Nanobody edits against adenylate kinase

Target, adenylate kinase from the Terrabacteria group (possibly a single domain): MQQNKMVVLITGASHTGKTLLAQKLLEKYKYSVLSIDLLKMGLIRSKNTDLTPKDDEELGFYLWKIVKEIVKTAVENKQNLIVEGCYIPFTWKQDFTEEYLKDILYQVWKNRKLL

Starting nanobody, numbered sequentially rather than by an antibody scheme: QVQLVESGGGLVQAGGSLRLSCAVSGRISRLSAMGWFRQAPGKEREFVATIIVTLDLELYADSVKGRFTISRDTAKNMVFLQMNSLKIEDTALYYCAVLDYSDGKDYTDPEDYDYWGQGTQVTVSS

Predicted starting complex, target first:
């Protein structure tokens, strides 16, 4: 029995958002994409934080506080959303109850190319 | 417990075709993906194709796109790889693999797959 996931978290070393999986999800199911890098630059440039692009550890904590609530909202609204970027903590599940977790797929991009 | 058995390998001339089969037996609690990987002599195992069962998607390595087609038979719990327009570079030991639990995994990374067959040899001659 097939079960569609409503939110897909994709992380790894590359931040391009052009993974093979993300491309197929967009093509077949018309998933929207949230790039955490775009959100980051938007928040920095709009002065919603004093952090700079060099403050990766602090950015990770700051961005995840926002991103996790976006994910909850997408699940609640039954929206098909890819969230992609390197600021997803390995402990991400701790921020969600089972009600949310059942609708989230987590994938890790390990290689920028298939070698 | 869980067993994967590949078949259909052999010797074929360049430009030819082969169809690989993989029979899967045993209990798999969360079948997430079924895929094919290959290993040429002196090389590491590499991704060929996978069916992501939970998403109804197929992924292909760039080197095989347009030439190889992955498919499955749900009733018989089998996965297939139709290989057309074979090249000498396709010569390898081909493995069937199953990804049971996909959380935190990469569908294209052989180290993330849980169960493996013993492989079937495909040899492409000029």
């Amino acid at each position: 029995m097939q079960q569609n996931k409503m939110v897909v978290l994709i992380t790894g070393a590359s931040h391009t958002g052009k993974t093979l999986l993300a491309q197929k999800l967009l093509e077949k199911y018309k998933y929207s994409v949230l790039s955490i890098d775009l959100l980051k630059m938007g928040l920095i440039r709009s002065k919603n934080t004093d952090l700079t692009p060099k403050d990766d550890e602090e950015l990770g904590f700051y961005l995840w506080k926002i991103v996790k609530e976006i994910v909850k909202t997408a699940v609640e609204n039954k929206q098909n959303l890819i969230v992609e970027g390197c600021y997803i903590p390995f402990t991400w599940k701790q921020d969600f109850t089972e009600e949310y977790l059942k609708d989230i797929l987590y994938q890790v991009w390990k290689n920028r190319k298939l070698l | 417990q869980v067993q994967l058995v590949e078949s259909g390998g052999g010797l074929v001339q360049a430009g030819g075709s082969l169809r690989l089969s993989c029979a899967v037996s045993g209990r798999i609690s969360r079948l997430s993906a079924m895929g094919w990987f290959r290993q040429a002599p002196g090389k590491e195992r590499e991704f060929v194709a996978t069916i992501i069962v939970t998403l109804d998607l197929e992924l292909y390595a760039d080197s095989v796109k347009g030439r190889f087609t992955i498919s499955r038979d749900t009733a018989k719990n089998m996965v297939f790889l139709q290989m057309n327009s074979l090249k000498i570079e396709d010569t390898a030991l081909y493995y069937c693999a199953v990804l049971d639990y996909s959380d935190g995994k990469d569908y294209t990374d052989p180290e993330d797959y849980d169960y493996w067959g013993q492989g079937t040899q495909v040899t492409v001659s000029s």

All structures and outcomes here are model predictions, untested by experiment.

Step 1. L57E + Y101T. Leu57 in CDR2 rests against the target's helical Lys24, Leu25 and Lys28 and adjacent Tyr29; Tyr101 in CDR3 grazes target Lys93. The variant scores far below the starting design, which remains the parent. No reliable pose emerges. A carboxylate may be poorly suited to this largely nonpolar patch despite the nearby lysines, though Thr101 could contribute.

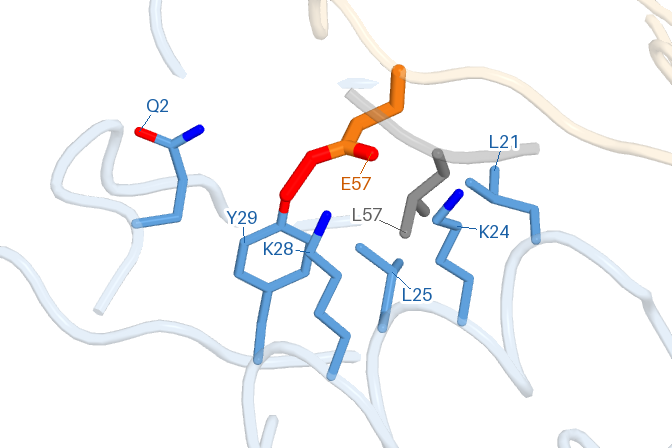
L57E near target Lys24, Leu25, Lys28 and Tyr29, with the old side chain gray, the new one orange and target residues blue. The close-ups each come from a single predicted structure, whose polar contacts are dashed; the text follows the consensus of the predictions, so the two can differ.

Step 2. L57Y + G104M + Y107F. Besides Leu57, this changes two CDR3 residues: Gly104, which hydrogen-bonds backbone to backbone with target Tyr106, and Tyr107, which touches target Leu21 and Gln107. Binding is predicted to weaken sharply. The model cannot place the nanobody confidently; added bulk at 57 or 104 is a plausible cause.

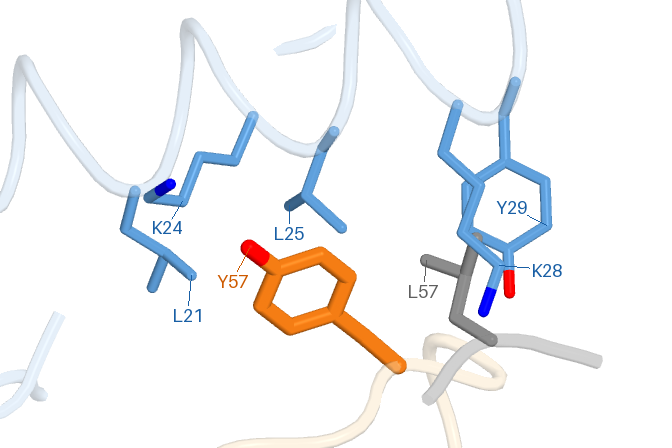
L57Y beside target Lys24, Leu25, Lys28 and Tyr29.

Step 3. D106E + Y107E. Asp106 in CDR3 contacts target Lys110 and hydrogen-bonds to its backbone, while Tyr107 covers target Leu21 and Gln107. The pair scores far below the parent. The pose shifts, and Leu57 leaves target Tyr29. Glu106 keeps the backbone bond and touches target Trp109; Glu107 bonds to target Gln107 but abandons Leu21. That lost nonpolar contact may outweigh the new hydrogen bond.

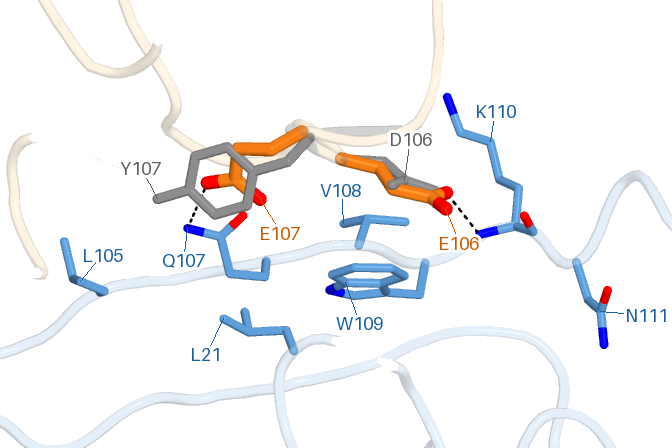
D106E + Y107E with target Leu21, Gln107, Trp109 and Lys110.

Step 4. T54L + E58Y. These CDR2 residues only brush the target, Thr54 at Asn4 and Glu58 at Lys24. The variant is predicted to bind worse. Leu54 finds no consistent partner and Tyr58 still just skims Lys24, so the contacts do not explain the decline.

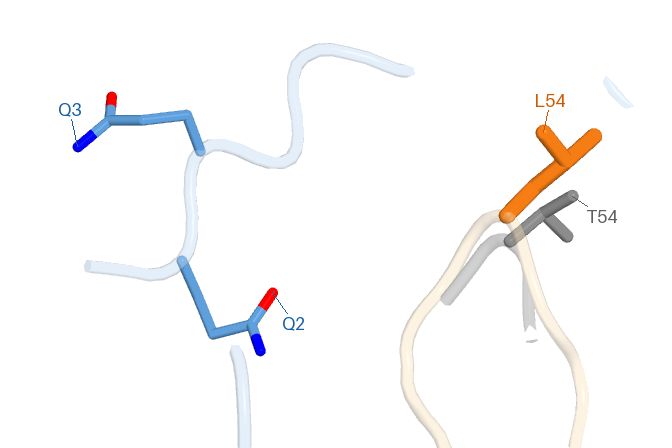
T54L near target Gln2 and Gln3.

Step 5. T54V + D56N + S102D. Thr54 grazes target Asn4. Asp56 in CDR2 makes a backbone hydrogen bond and a salt bridge with target Lys28, and the backbone of Ser102 in CDR3 bonds to target Gln107. This combination scores above the parent and replaces it. Val54 packs against target Met6 and bonds through its backbone to Asn4. Asn56 gives up the salt bridge but makes backbone bonds to target Lys28 and Tyr29, and Asp102 keeps the Gln107 bond. Leu55 gains target Leu25 as Leu57 loses Tyr29. Snugger CDR2 packing may be responsible, though no edit is isolated.

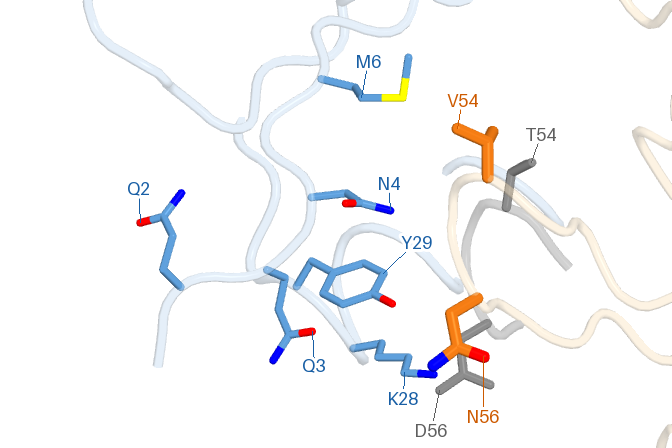
D56N + T54V with target Asn4, Met6, Lys28 and Tyr29.

Step 6. D103G + G104D + D112Y. In CDR3, Asp103 forms a salt bridge with target Lys93, Gly104 pairs with the backbone of target Tyr106, and Asp112 lightly touches target Lys110. Predicted binding is much weaker, with no dependable pose. Moving the acid along by one position may both break the salt bridge and disturb the backbone pairing.

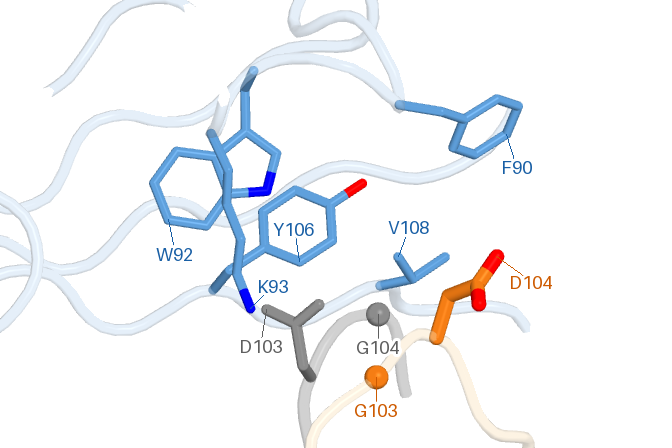
G104D + D103G near target Lys93, Tyr106 and Val108.

Step 7. L31R + Y101E. Neither Leu31 in CDR1 nor Tyr101 holds a steady target contact in the parent. The edits are predicted to strengthen binding, and both carry forward. Arg31 hydrogen-bonds to the backbone of target Leu101, Lys102 and Ile104, at a helix end where free carbonyls would suit its guanidinium group. Binder Asp109 gains a salt bridge to target Lys110. Glu101 makes no lasting contact, so Arg31 is the likelier contributor, although an indirect effect remains possible.

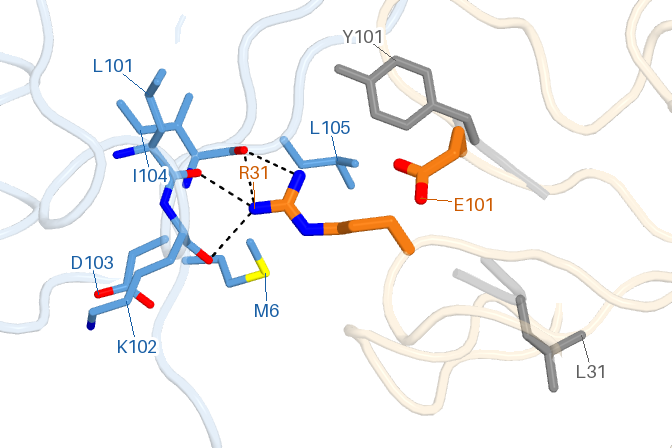
L31R + Y101E near target Leu101, Lys102 and Ile104, with the old binder laid onto the new pose.

Step 8. Y107F + P110A. Tyr107 lies against target Leu21 and Gln107, hydrogen-bonding to the latter; Pro110 in CDR3 grazes target Arg112. The variant is predicted to bind better and becomes the parent. Phe107 loses the hydrogen bond but adds target Leu105 to its packing, while Ala110 has no stable contact. Asp102 trades its bond to target Gln107 for packing on Leu105, and Glu111 gains a salt bridge to target Arg112. Arg31 lets go of target Lys102, and Thr108 of target Trp109. A plain ring may suit the two leucines better, or removing proline may let the loop resettle.

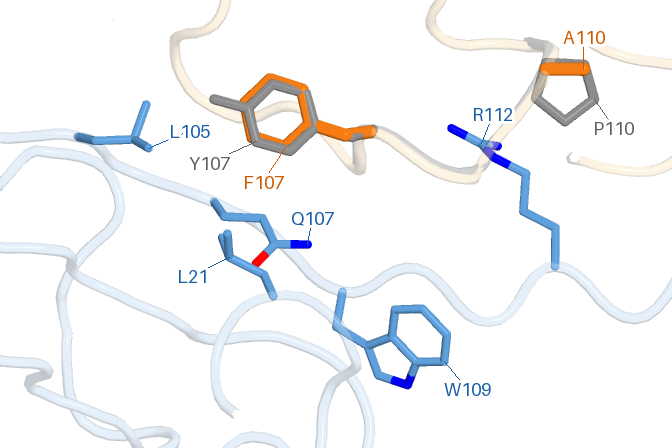
Y107F + P110A with target Leu21, Leu105, Gln107 and Arg112.

Step 9. L57I + G104E. Leu57 contacts target Lys24, Leu25 and Lys28; the backbone of Gly104 bonds to target Tyr106 and Lys110. The result scores far below the parent. Ile57 exchanges Lys28 for Tyr29, and Glu104 leans on Tyr106 without either hydrogen bond. Those lost bonds look the likelier cause, perhaps because the pairing needs glycine's small size or flexibility.

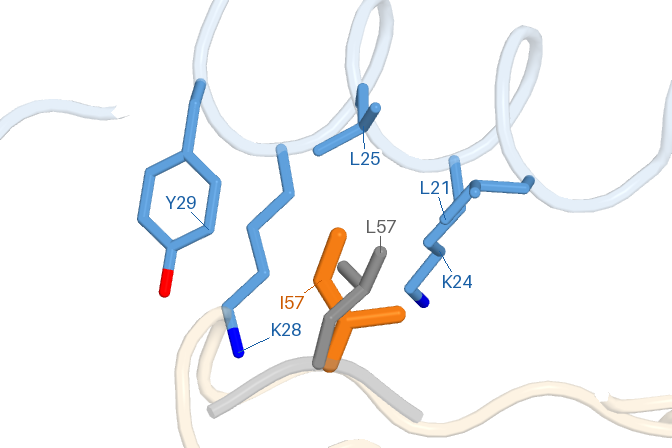
L57I beside target Lys24, Leu25, Lys28 and Tyr29.

Step 10. L55M + G104L + F107P. Leu55 in CDR2 nestles among target Met6, Leu25 and Leu105, with a backbone bond to Tyr29. Gly104 pairs with target Tyr106, and Phe107 covers target Leu21, Leu105 and Gln107. Binding is predicted to weaken greatly, and the pose becomes uncertain. Three central contacts change together, so any could be responsible; proline also removes an aromatic face and constrains the backbone.

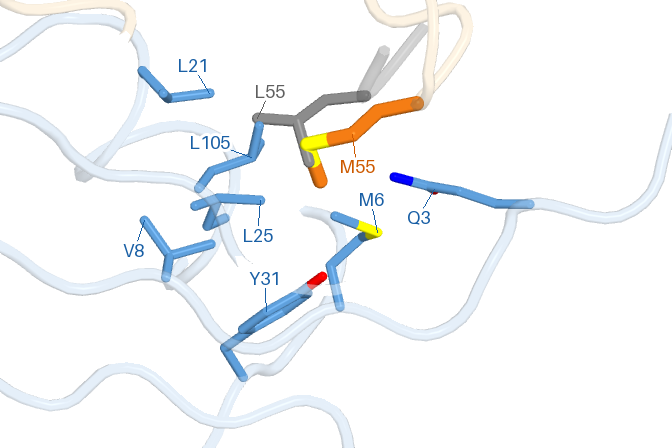
L55M among target Met6, Leu25 and Leu105.

Step 11. D102E + D106W. Asp102 touches target Leu105; Asp106 touches target Trp109 and Lys110 and bonds to the Lys110 backbone. This design scores below the parent. Glu102 adds a bond to the backbone of target Tyr106, and Trp106 spreads over target Ile10, Thr19, Gln107, Val108 and Trp109 but loses Lys110. The broader contact may not repay the loss of that polar anchor.

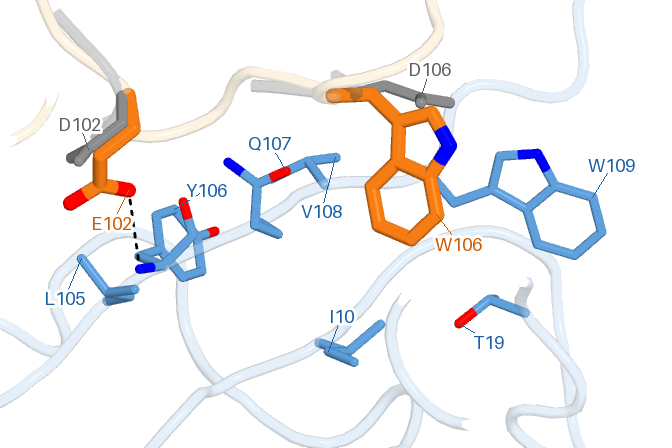
D106W + D102E with target Ile10, Thr19, Tyr106 and Trp109.

Step 12. L59F + D102N + T108I. Leu59 in CDR2 sits on target Leu20, Leu21 and Lys24, Asp102 on target Leu105, and Thr108 in CDR3 skims target Leu20 and Trp109. The variant is predicted to bind much worse. Phe59 keeps the same partners, Asn102 bonds to target Gln107, and Ile108 grazes target Arg112 and Leu115. Despite some gains elsewhere, Arg31, Asn56 and Glu58 lose polar links to target Ile104, Tyr29 and Lys28, respectively. The larger ring may nudge CDR2 out of position.

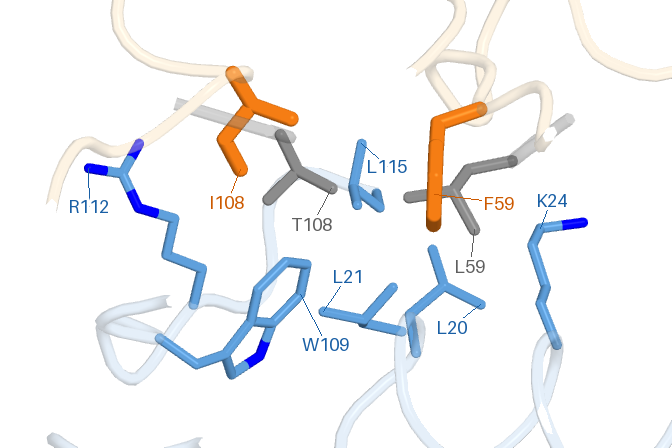
L59F + T108I with target Leu20, Leu21, Lys24 and Trp109.

Step 13. V54F + F107L. Val54 touches target Met6, and Phe107 spans target Leu21, Leu105 and Gln107. The outcome scores far below the parent. The pose moves: Phe54 reaches target Asn4, Met6, Val8, Tyr31 and Leu105, but Leu107 retains only a glancing contact with Gln107. Leu55 loses target Met6, and Leu57 loses target Lys24 and Lys28. Bulk at 54 may displace its neighbors, while leucine at 107 may be too small.

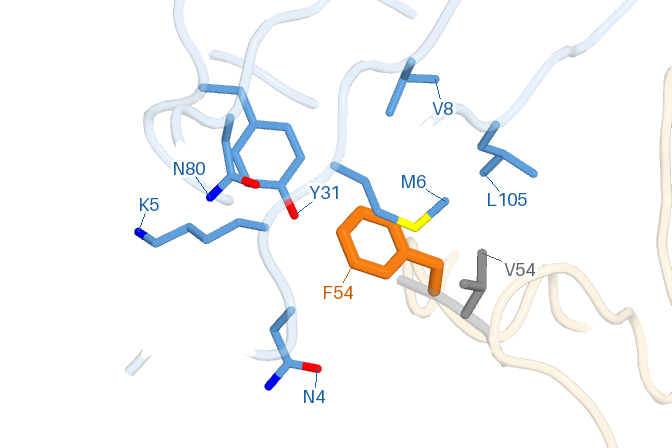
V54F among target Asn4, Met6, Val8, Tyr31 and Leu105.

Step 14. L55T + N56Y + E111D. Leu55 packs with target Met6, Leu25 and Leu105, Asn56 makes backbone bonds to target Lys28 and Tyr29, and Glu111 in CDR3 pairs with target Arg112. Predicted binding weakens markedly, leaving no trustworthy pose. Threonine probably underfills the nonpolar site, though the ring at 56 or the shorter acid could also matter.

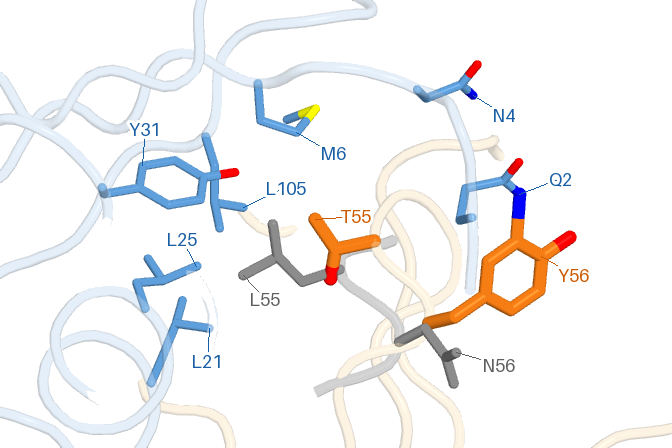
L55T + N56Y near target Met6, Leu25 and Leu105.

Step 15. L57Y + E111W. Leu57 lies along target Lys24, Leu25 and Lys28, and Glu111 holds its salt bridge to target Arg112. The variant scores far below the parent. As in step 2, a design with Tyr57 has no confident placement, suggesting a poor fit against the helix, but the lost charge pair confounds this.

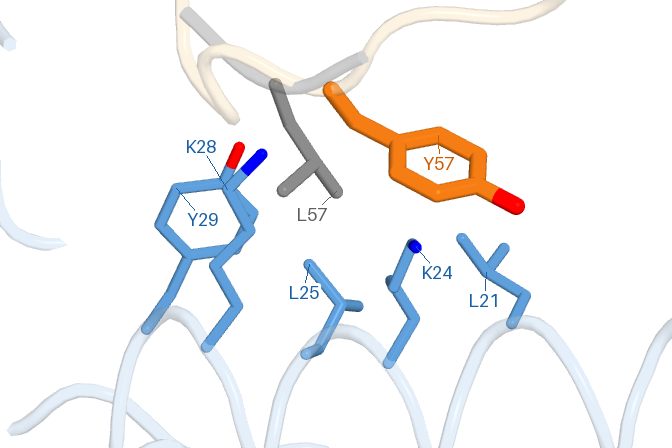
L57Y against target Lys24, Leu25 and Lys28.

Step 16. R31N + L57R + D103T. Arg31 bonds to the backbone of target Ile104, Leu57 rests on the Lys24 to Lys28 stretch of the target helix, and Asp103 pairs with target Lys93. The design is predicted to bind far worse. No reliable pose remains. Arg57 would bring positive charge between two lysines, while the other edits probably remove polar anchors.

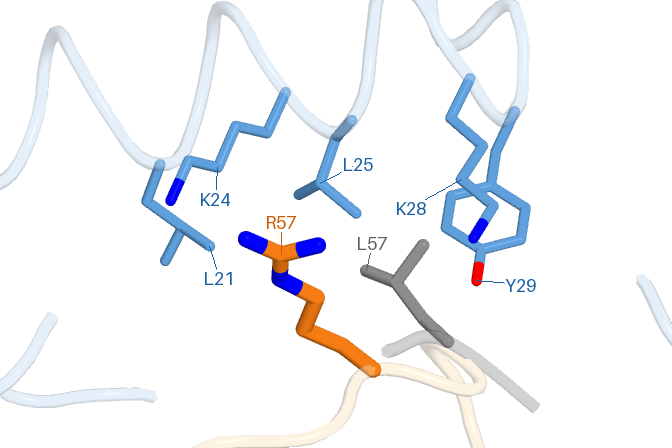
L57R near target Lys24, Leu25 and Lys28.

Step 17. L59Y + D109N. Leu59 contacts target Leu20, Leu21 and Lys24; Asp109 in CDR3 forms a salt bridge with target Arg112. The edits are predicted to weaken binding substantially, and the model settles on no pose. As in step 12, an aromatic at 59 may be too large, though neutralizing Asp109 could matter as much.

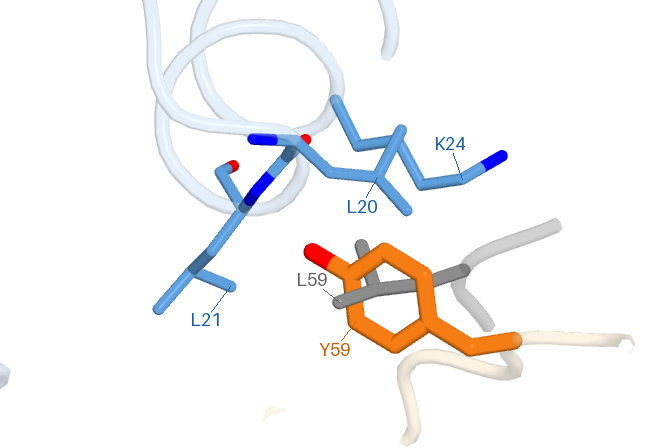
L59Y beside target Leu20, Leu21 and Lys24.

Step 18. R31K + G104R. Arg31 bonds to the backbone of target Ile104, and Gly104 to target Tyr106 and Lys110. The pair scores far below the parent. Lys31 keeps the Ile104 bond and adds target Leu101 and Leu105, whereas Arg104 touches Tyr106 but loses both hydrogen bonds. Salt bridges rearrange, with Glu58 and Glu111 losing theirs. The resemblance to step 9 points toward the loss of glycine.

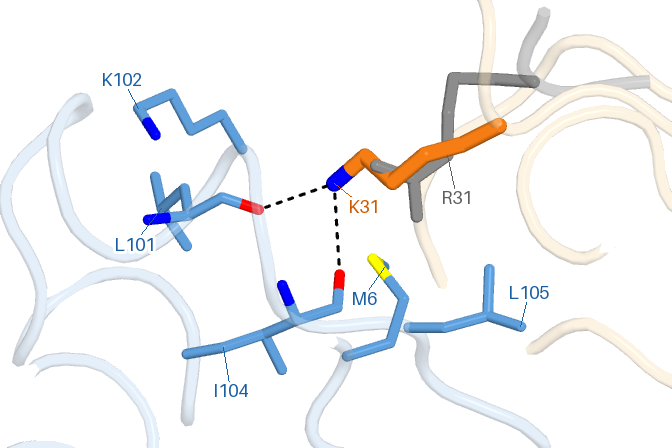
R31K near target Leu101, Ile104 and Leu105.

The best design is the parent from step 8, carrying L31R + T54V + D56N + Y101E + S102D + Y107F + P110A. It scores far above the start and has a confidently predicted interface.

Final nanobody: QVQLVESGGGLVQAGGSLRLSCAVSGRISRRSAMGWFRQAPGKEREFVATIIVVLNLELYADSVKGRFTISRDTAKNMVFLQMNSLKIEDTALYYCAVLDEDDGKDFTDAEDYDYWGQGTQVTVSS

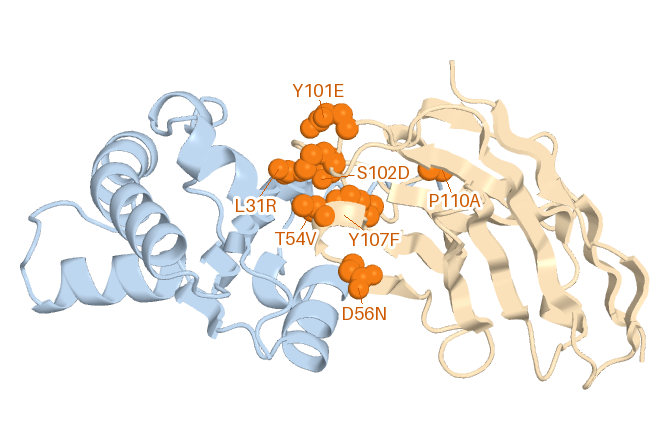
The final complex, target pale blue and binder pale orange, with side chains that differ from the start as orange spheres.

The predictions favor compact nonpolar side chains in CDR2: Val54 on target Met6, and leucines at 55, 57 and 59 along the helix bearing target Leu20, Leu21, Lys24 and Leu25. Phe107 extends this patch across target Leu21 and Leu105. In CDR3, they favor Gly104 and Lys105 pairing backbones with the target strand at Tyr106 and Val108. Around this core, Arg31 bonds to the backbone of target Ile104 and Asp106 to that of Lys110. Acids meet the target's basic residues: Glu58 with Lys28, Asp103 with Lys93, and Asp109, Glu111 and Asp112 with Lys110 or Arg112.

The predictions disfavor any tested replacement of Gly104 or Leu57, large side chains at 54, aromatics at 59, loss of the ring at 107 and removal of those acids. Because edits always came in groups, these preferences are inferences, best supported where a pattern recurs, as at 57 and 104.